Substitutions in a minibinder against a flagellar hook-domain protein

The starting design was an 87-residue minibinder that laid two helices against a helical surface of its target, a flagellar basal-body/hook C-terminal domain-containing protein from Oceanospirillales. All structures and binding outcomes here were computed, not measured.

Target sequence: MKVDSAFNSGLAGIQAGQKSLRAAAQSIAEAGTAAPQVDVASSLVELKTSQRQVEASAKTVKVADEVLGTLIDTLA

Starting design: SIAKEIIHEFVKNIQTIGSLAEQLSKRMKKNPKETAKQLELLEEAHKLQKSSVNTVAEALGVEIPDEIEEMAEDVIEEIEKLVKKLS

Predicted starting complex, target first:
């Protein structure tokens, strides 16, 4: 179903954001004398955007699943 | 499954952020203002990731193991204690 591709895109975005966040966190601690935080800010925005995309996609998937379940019950 | 991969990355990030907070705690006396900023950034990132993973788990009907949720909360508590010492 096509709804799954939008949801999977959101999940992939979260996974990518997680990896970027870990690299940024390591950069923060590794600097020791400075906190070069440009990548941290980008990683936080990416995670937040991906979270909102998953929330929207999950709502769409939930509605589609309820419609499909109703159709199956009606046909039975 | 991608859900398991996301939870696995969450565990890696919990461990990484916890280790970095511990490293920063050893530098607290030398650079208290900078350390506080670094810890606050780590805490914000960790909380946002935790919220994102919870959204995924809820959407997929997947339960996050209690051990992982406890690890995630322990990191938050540790960071907050450190930040309070620096405030």
């Amino acid at each position: 179903m096509k709804v799954d591709s939008a949801f999977n895109s959101g999940l992939a975005g979260i996974q990518a954001g997680q990896k970027s966040l870990r690299a940024a966190a390591q950069s923060i601690a590794e600097a020791g004398t400075a906190a070069p935080q440009v990548d941290v800010a980008s990683s936080l925005v990416e995670l937040k955007t991906s979270q909102r995309q998953v929330e929207a996609s999950a709502k769409t998937v939930k509605v589609a699943d309820e419609v499909l379940g109703t159709l199956i019950d009606t046909l039975a | 499954s991608i859900a398991k991969e996301i939870i696995h990355e969450f565990v890696k990030n919990i461990q990484t952020i916890g280790s970095l907070a511990e490293q920063l705690s050893k530098r607290m006396k030398k650079n208290p203002k900078e350390t506080a900023k670094q810890l606050e950034l780590l805490e914000e990132a960790h909380k946002l990731q935790k919220s994102s993973v919870n959204t995924v788990a809820e959407a997929l009907g997947v339960e996050i193991p209690d051990e992982i949720e406890e690890m995630a909360e322990d990191v938050i508590e540790e960071i907050e204690k450190l930040v309070k010492k620096l405030s």

The binder's first helix ran along the target from Leu11 to Ala29, with binder Glu9 and Asn13 meeting target Gln18 and Arg22. Its second helix ran back from target Ile28, past Leu47 and Gln51, to Phe7. Each mutant was made from the best design so far and compared with it.

1. Asn13Arg and Glu44Ile came together. Binder Asn13 had hydrogen-bonded to target Arg22 and the backbone of Gln18, while binder Glu44 only grazed target Leu44. What the pair did to predicted binding was weaken it greatly. No reliable bound arrangement emerged. An arginine facing the target's Arg22 could be repelled, but neither substitution was tested alone.

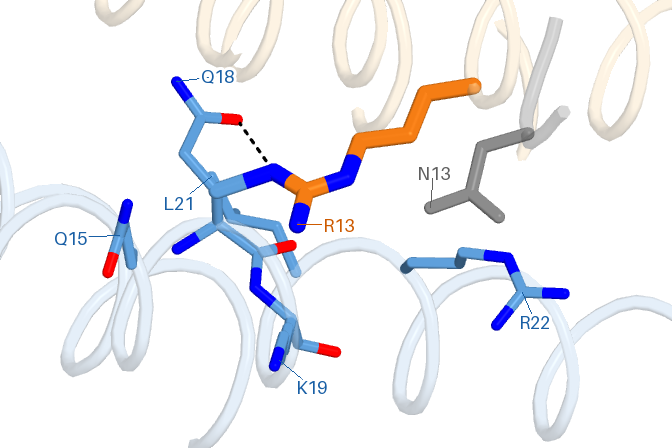
Asn13Arg beside target Gln18 and Arg22, with the old side chain in gray, the new one in orange and target residues in blue. Throughout, dashed lines are the polar contacts of just the one model drawn; the discussion ignores those that don't recur across predictions.

2. Ile2Asp put a charge where the binder had rested against target Leu11. Relative to the best design so far, it was predicted to bind about the same, and it was not kept. The aspartate still touched Leu11, and binder Ile6 picked up target Gln15, which may have offset a poorer chemical match.

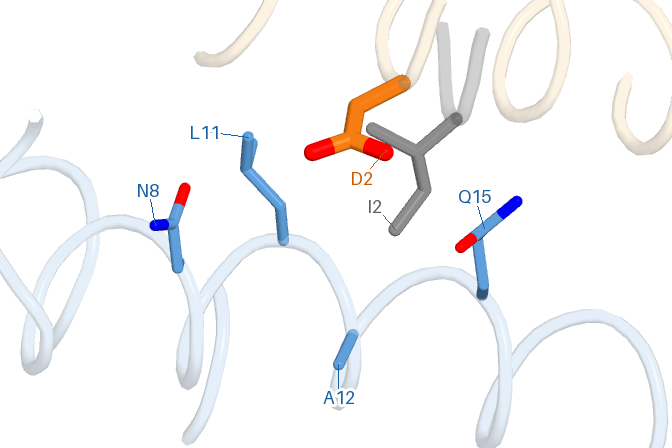
Ile2Asp near target Leu11 and Gln15.

3. Gln49Glu changed a binder residue that lay against target Gln18 and hydrogen-bonded to it. The mutant's predicted affinity came out ahead, and it became the best design so far. Glutamate kept the same contacts, while farther away binder Leu20 gained target Ile28. A charged acceptor may make a stronger hydrogen bond to Gln18, though the contacts alone do not explain the gain.

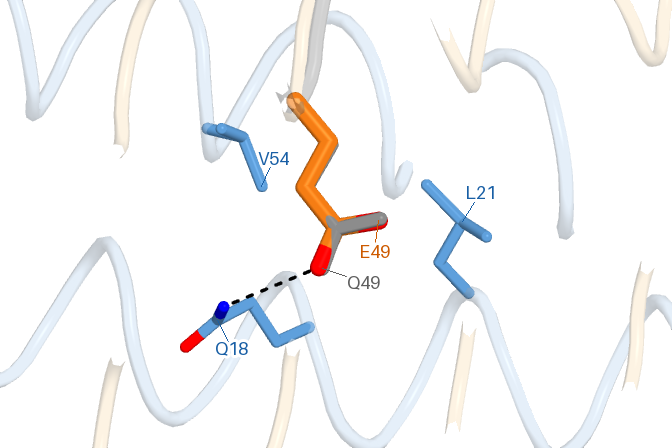
Gln49Glu near target Gln18, Leu21 and Val54, with the old binder laid onto the new pose.

4. Gln23Lys replaced a glutamine that leaned on target Ala29. The change decreased the binder's predicted affinity. Lysine found no lasting partner, and binder Leu20 and Arg27 lost their hold on target Ile28. Those nearby losses may have mattered more than the side chain itself.

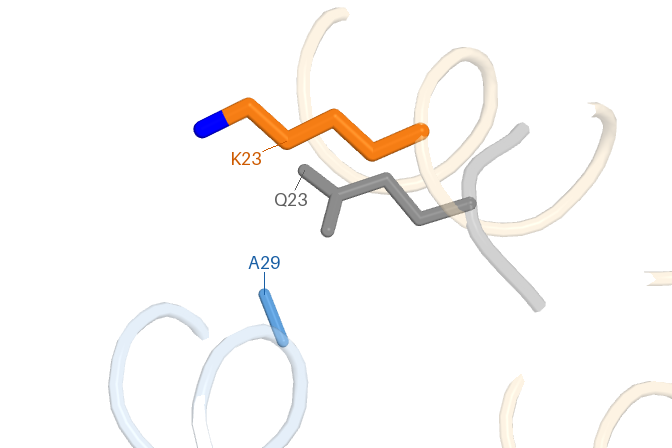
Gln23Lys beside target Ala29.

5. Lys37Leu and Gln38Ile altered neighbors on the second helix. Binder Lys37 had no regular contact with the target, and Gln38 lay against target Leu44. The pair seemed to help in the prediction, and both were carried forward. Leu37 brushed target Leu44, while Ile38 packed against both Ile28 and Leu44. Nonpolar side chains probably suited this greasy patch, though the credit cannot be divided between them.

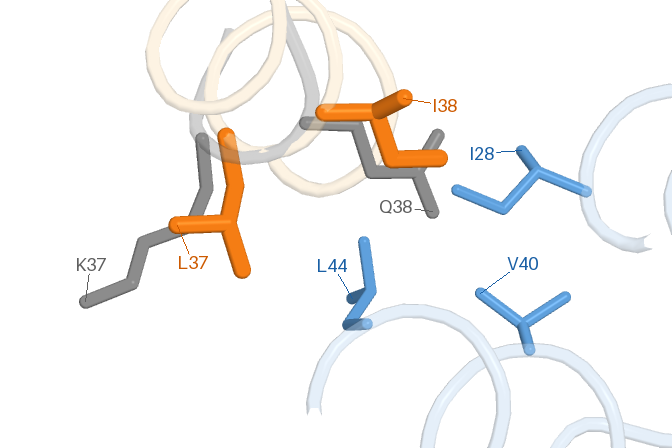
Lys37Leu and Gln38Ile near target Ile28, Val40 and Leu44.

6. Ala59Ile enlarged a small binder residue that touched target Phe7 and Asp65. The bottom line was poorer predicted binding. Isoleucine sat against target Ala58, Lys59 and Lys62 instead, and the binder shifted, losing contacts with target Leu11 and Ile28. A larger nonpolar group apparently did not fit the original arrangement.

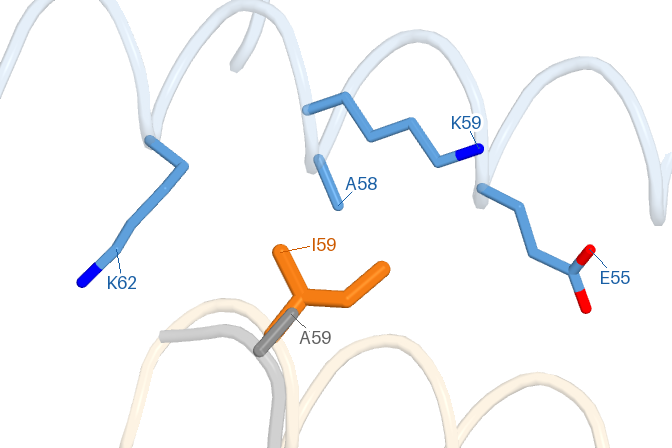
Ala59Ile near target Ala58, Lys59 and Lys62, with the old binder laid onto the new pose.

7. Ile2Asp was tried on the updated design, where the isoleucine still rested on target Leu11. This time it weakened predicted binding sharply. Aspartate left Leu11 and only skimmed target Gln15, and binder Glu5 lost its hydrogen bond to Gln15. Compared with mutant 2, this suggests that aspartate was tolerable only while that end of the helix stayed seated.

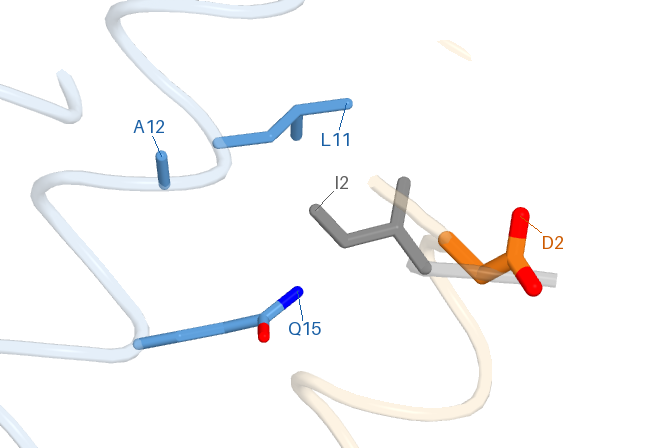
Ile2Asp near target Leu11, Ala12 and Gln15.

8. Gln23Lys also returned, with the glutamine now only grazing target Ala29. Relative to the best design so far, the mutant probably bound about the same, by prediction, and was set aside. Lysine grazed Ala29 too, and nothing else changed. Unlike in mutant 4, there was apparently little to lose here.

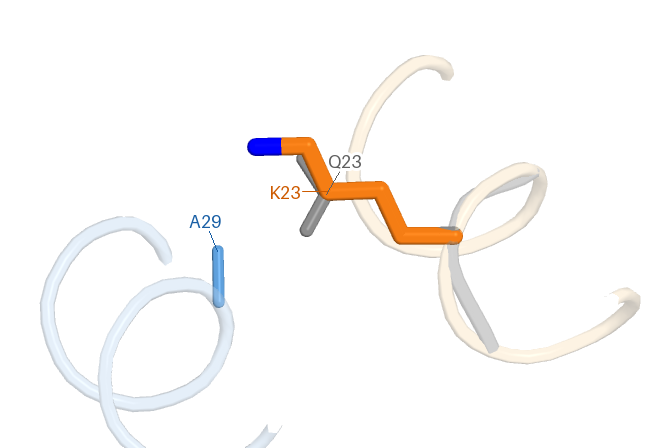
Gln23Lys next to target Ala29.

9. Glu9Asp shortened a binder side chain that lay along target Gln18 and Lys19 and formed a salt bridge with Arg22. Its predicted affinity came out far behind. Aspartate made only glancing contact with target Gln15, Gln18 and Arg22, and the salt bridge was gone. Keeping the charge was evidently not enough without a good fit to these residues.

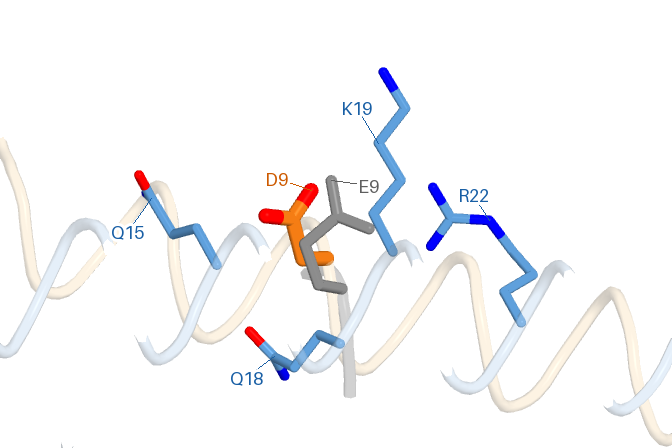
Glu9Asp among target Gln15, Gln18, Lys19 and Arg22.

10. Ala45Pro was paired with Ser52Val. Binder Ala45 had sat against target Leu47 and Gln51, while Ser52 lightly touched target Val54, Glu55 and Ala58. Together they decreased predicted affinity. Proline added target Leu21 and valine packed against Ile14, Val54 and Ala58, but binder Glu44 lost target Gln51 and Ile38 lost target Ile28. Proline tends to distort helices, making it the likelier cause, though it was not isolated.

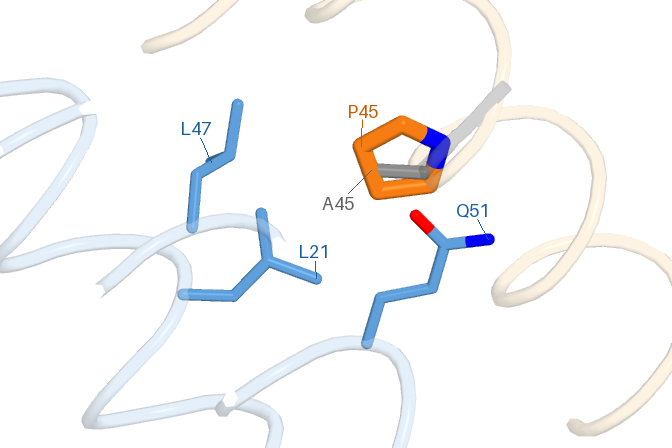
Ala45Pro near target Leu21, Leu47 and Gln51.

11. Glu9Val put a short, branched, nonpolar residue in place of the glutamate that touched target Gln18, Lys19 and Arg22. The change seemed to hurt predicted binding badly. The binder no longer had a dependable position on the target. Valine cannot hydrogen-bond through its side chain, which probably suited these polar neighbors poorly.

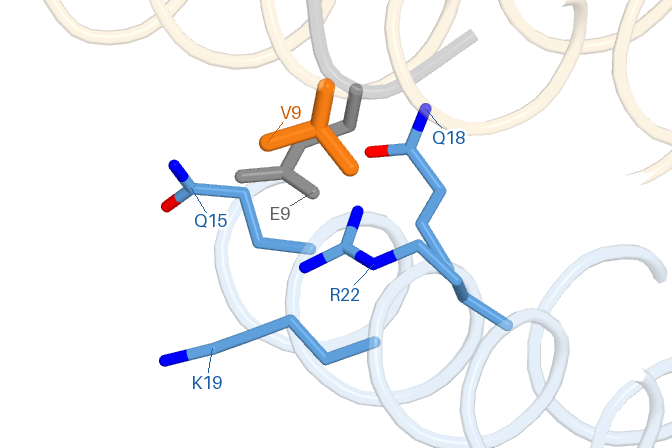
Glu9Val beside target Gln18, Lys19 and Arg22.

12. Leu42Val trimmed a binder leucine that packed against target Leu47. The bottom line was much poorer predicted binding. Valine hardly reached Leu47, and binder Glu44 lost its hydrogen bond to target Gln51. This nonpolar contact seemed to need leucine's length.

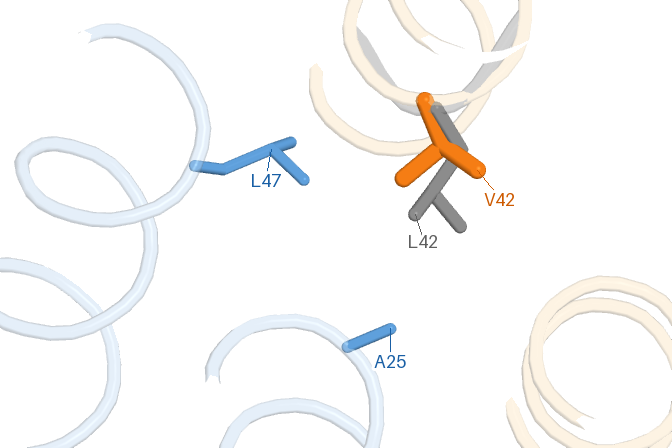
Leu42Val near target Ala25 and Leu47.

13. Glu9Asn and Leu41Val changed the binder's salt-bridge partner for target Arg22 and a leucine resting on target Leu44. They left predicted binding about as it was, and neither was kept. Asparagine lay against target Gln18 and hydrogen-bonded to Arg22, while valine touched both Leu44 and Leu47. Since asparagine is as short as aspartate, length alone cannot explain mutant 9, although Leu41Val may have compensated here.

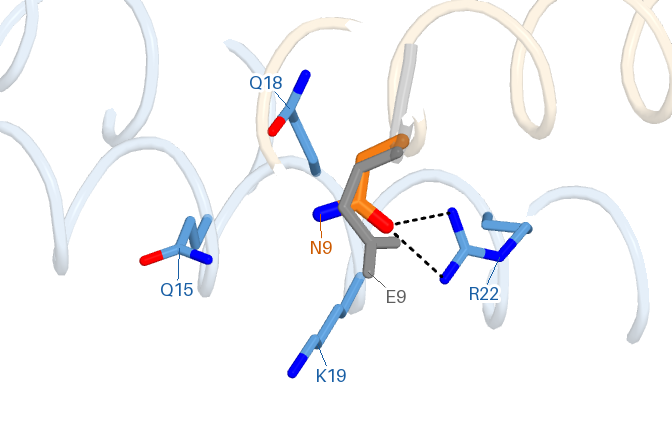
Glu9Asn near target Gln18 and Arg22.

14. Ala45Trp placed a large ring where alanine had touched target Leu47 and Gln51. Relative to the best design so far, it was expected to bind about the same, so alanine stayed. Tryptophan spread across target Leu21, Arg22, Ala25 and Leu47, but binder Glu44 lost target Gln51 and Glu49 no longer packed against target Gln18. There was room for bulk, but gains and losses may have canceled.

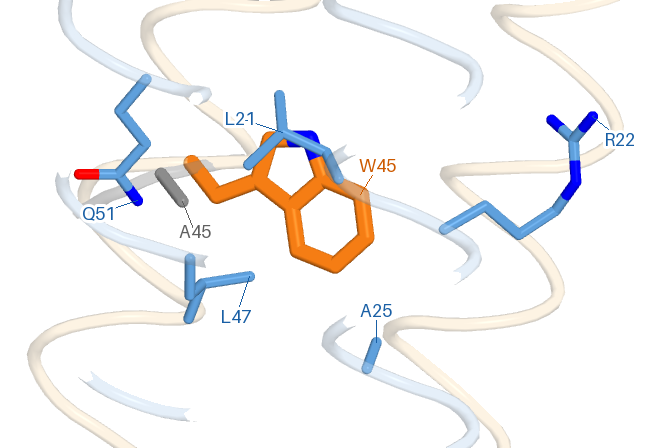
Ala45Trp among target Leu21, Arg22, Ala25, Leu47 and Gln51.

15. Ala59Met put a long, flexible side chain in place of the alanine touching target Phe7 and Asp65. Its predicted affinity came out far behind. Like isoleucine, methionine moved to target Ala58, Lys59 and Lys62, and the binder shifted. Binder Ile6 lost target Leu11, and Glu44 lost its salt bridge to target Lys48. Nonpolar bulk here again seemed to unseat distant contacts.

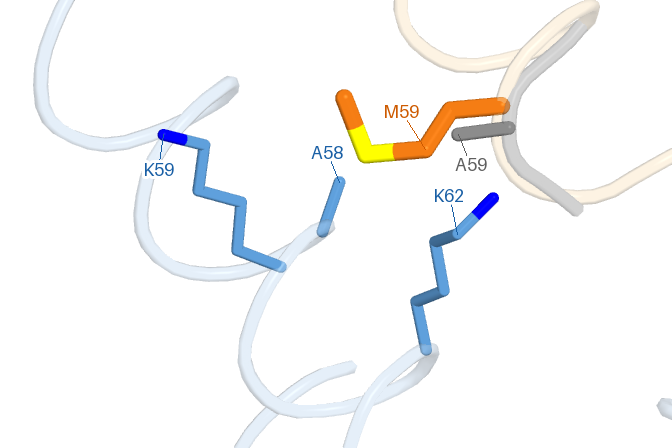
Ala59Met near target Ala58, Lys59 and Lys62, with the old binder laid onto the new pose.

16. Leu48Ser replaced a binder leucine lying against target Gln51 and Glu55. The change increased predicted affinity, and this mutant became the best design so far. Serine kept both contacts and added a hydrogen bond to Glu55. Binder Ile2 and Ile6 gained target Gln15, although Glu44 lost target Gln51. A small hydroxyl group probably matched these polar neighbors better than leucine had.

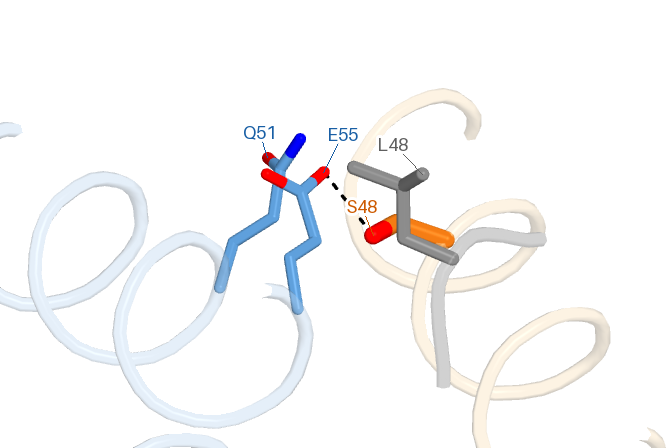
Leu48Ser beside target Gln51 and Glu55.

17. Glu9Asn was combined with Thr55Glu. Binder Glu9 had touched target Gln18, Lys19 and Arg22, and Thr55 had rested on target Lys62. The pair seemed to do little to predicted binding and was dropped. Asn9 held only Gln18, and the new glutamate just brushed target Ala58, forming no salt bridge with Lys62. The contacts do not explain why these losses cost so little.

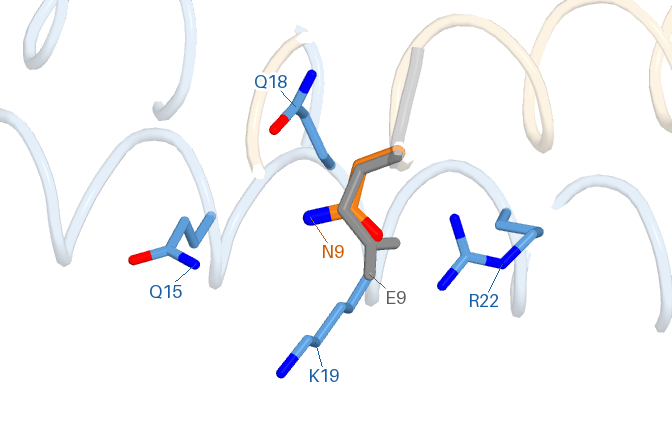
Glu9Asn among target Gln15, Gln18, Lys19 and Arg22.

18. Glu9Asn was next paired with Ser52Val, changing the binder's salt bridge to target Arg22 and a serine that skimmed target Val54, Glu55 and Ala58. The bottom line was essentially unaffected predicted binding, and neither was kept. Asparagine again held only target Gln18, while valine packed against target Ile14, Val54 and Ala58. That packing may have offset the lost bridge, and valine's tolerance here points further toward proline in mutant 10.

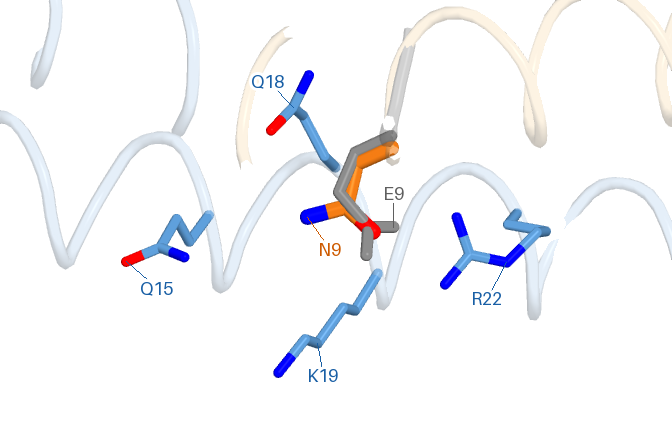
Glu9Asn beside target Gln18, Lys19 and Arg22.

19. Ala59His and Leu60Val altered binder residues touching target Asp65 and Phe7, respectively. They left predicted binding roughly unchanged and were not carried forward. Histidine lay against target Lys62 and hydrogen-bonded to Asp65, while valine kept Phe7. A polar partner for Asp65 may explain why this larger residue was accommodated when isoleucine and methionine were not, though the smaller Val60 could also have made room.

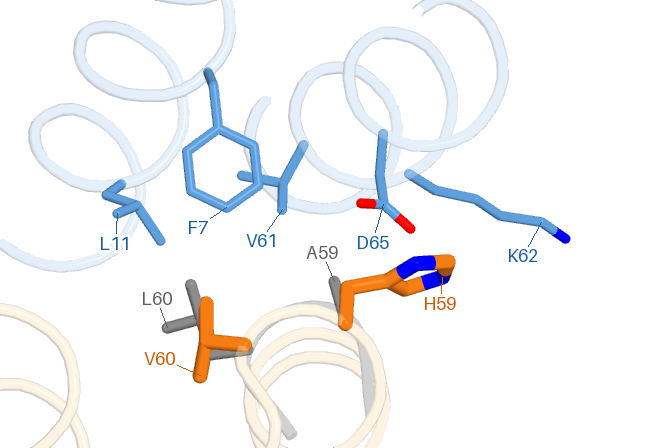
Ala59His and Leu60Val near target Phe7, Lys62 and Asp65.

The best design overall was mutant 16, carrying Lys37Leu, Gln38Ile, Leu48Ser and Gln49Glu. It was predicted to bind far better than the starting design, with a confidently modelled interface.

Final design: SIAKEIIHEFVKNIQTIGSLAEQLSKRMKKNPKETALILELLEEAHKSEKSSVNTVAEALGVEIPDEIEEMAEDVIEEIEKLVKKLS

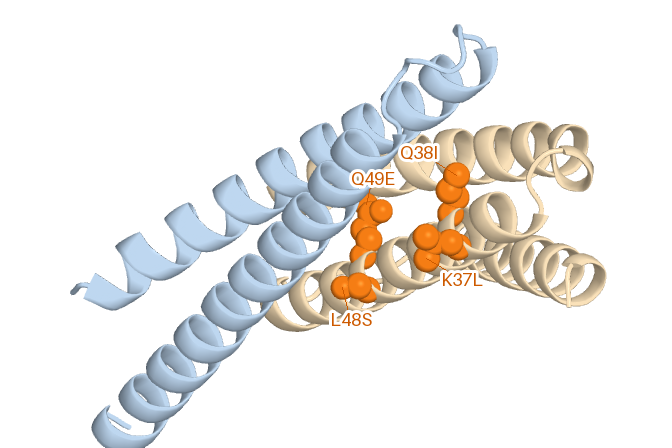
The final complex, with the target in pale blue, the binder in pale orange and side chains that differ from the start as orange spheres.

The predictions favored polar partners for the target's Gln18 and Arg22: binder Glu9, Asn13 and Glu49. Asparagine could stand in at position 9, at least alongside other substitutions, but aspartate and valine fared very poorly. Target Gln51 and Glu55 were better served by a small hydrogen-bond donor at binder position 48 than by leucine.

Elsewhere, the predictions favored nonpolar packing: binder Ile2 on target Leu11, the Leu37 and Ile38 pair near target Leu44, and a full-length Leu42 on target Leu47. They argued against aspartate at binder position 2 and large nonpolar residues at 59, and lysine at 23 brought no gain. With less certainty, because each came in a pair, they also argued against arginine at 13, isoleucine at 44 and proline at 45.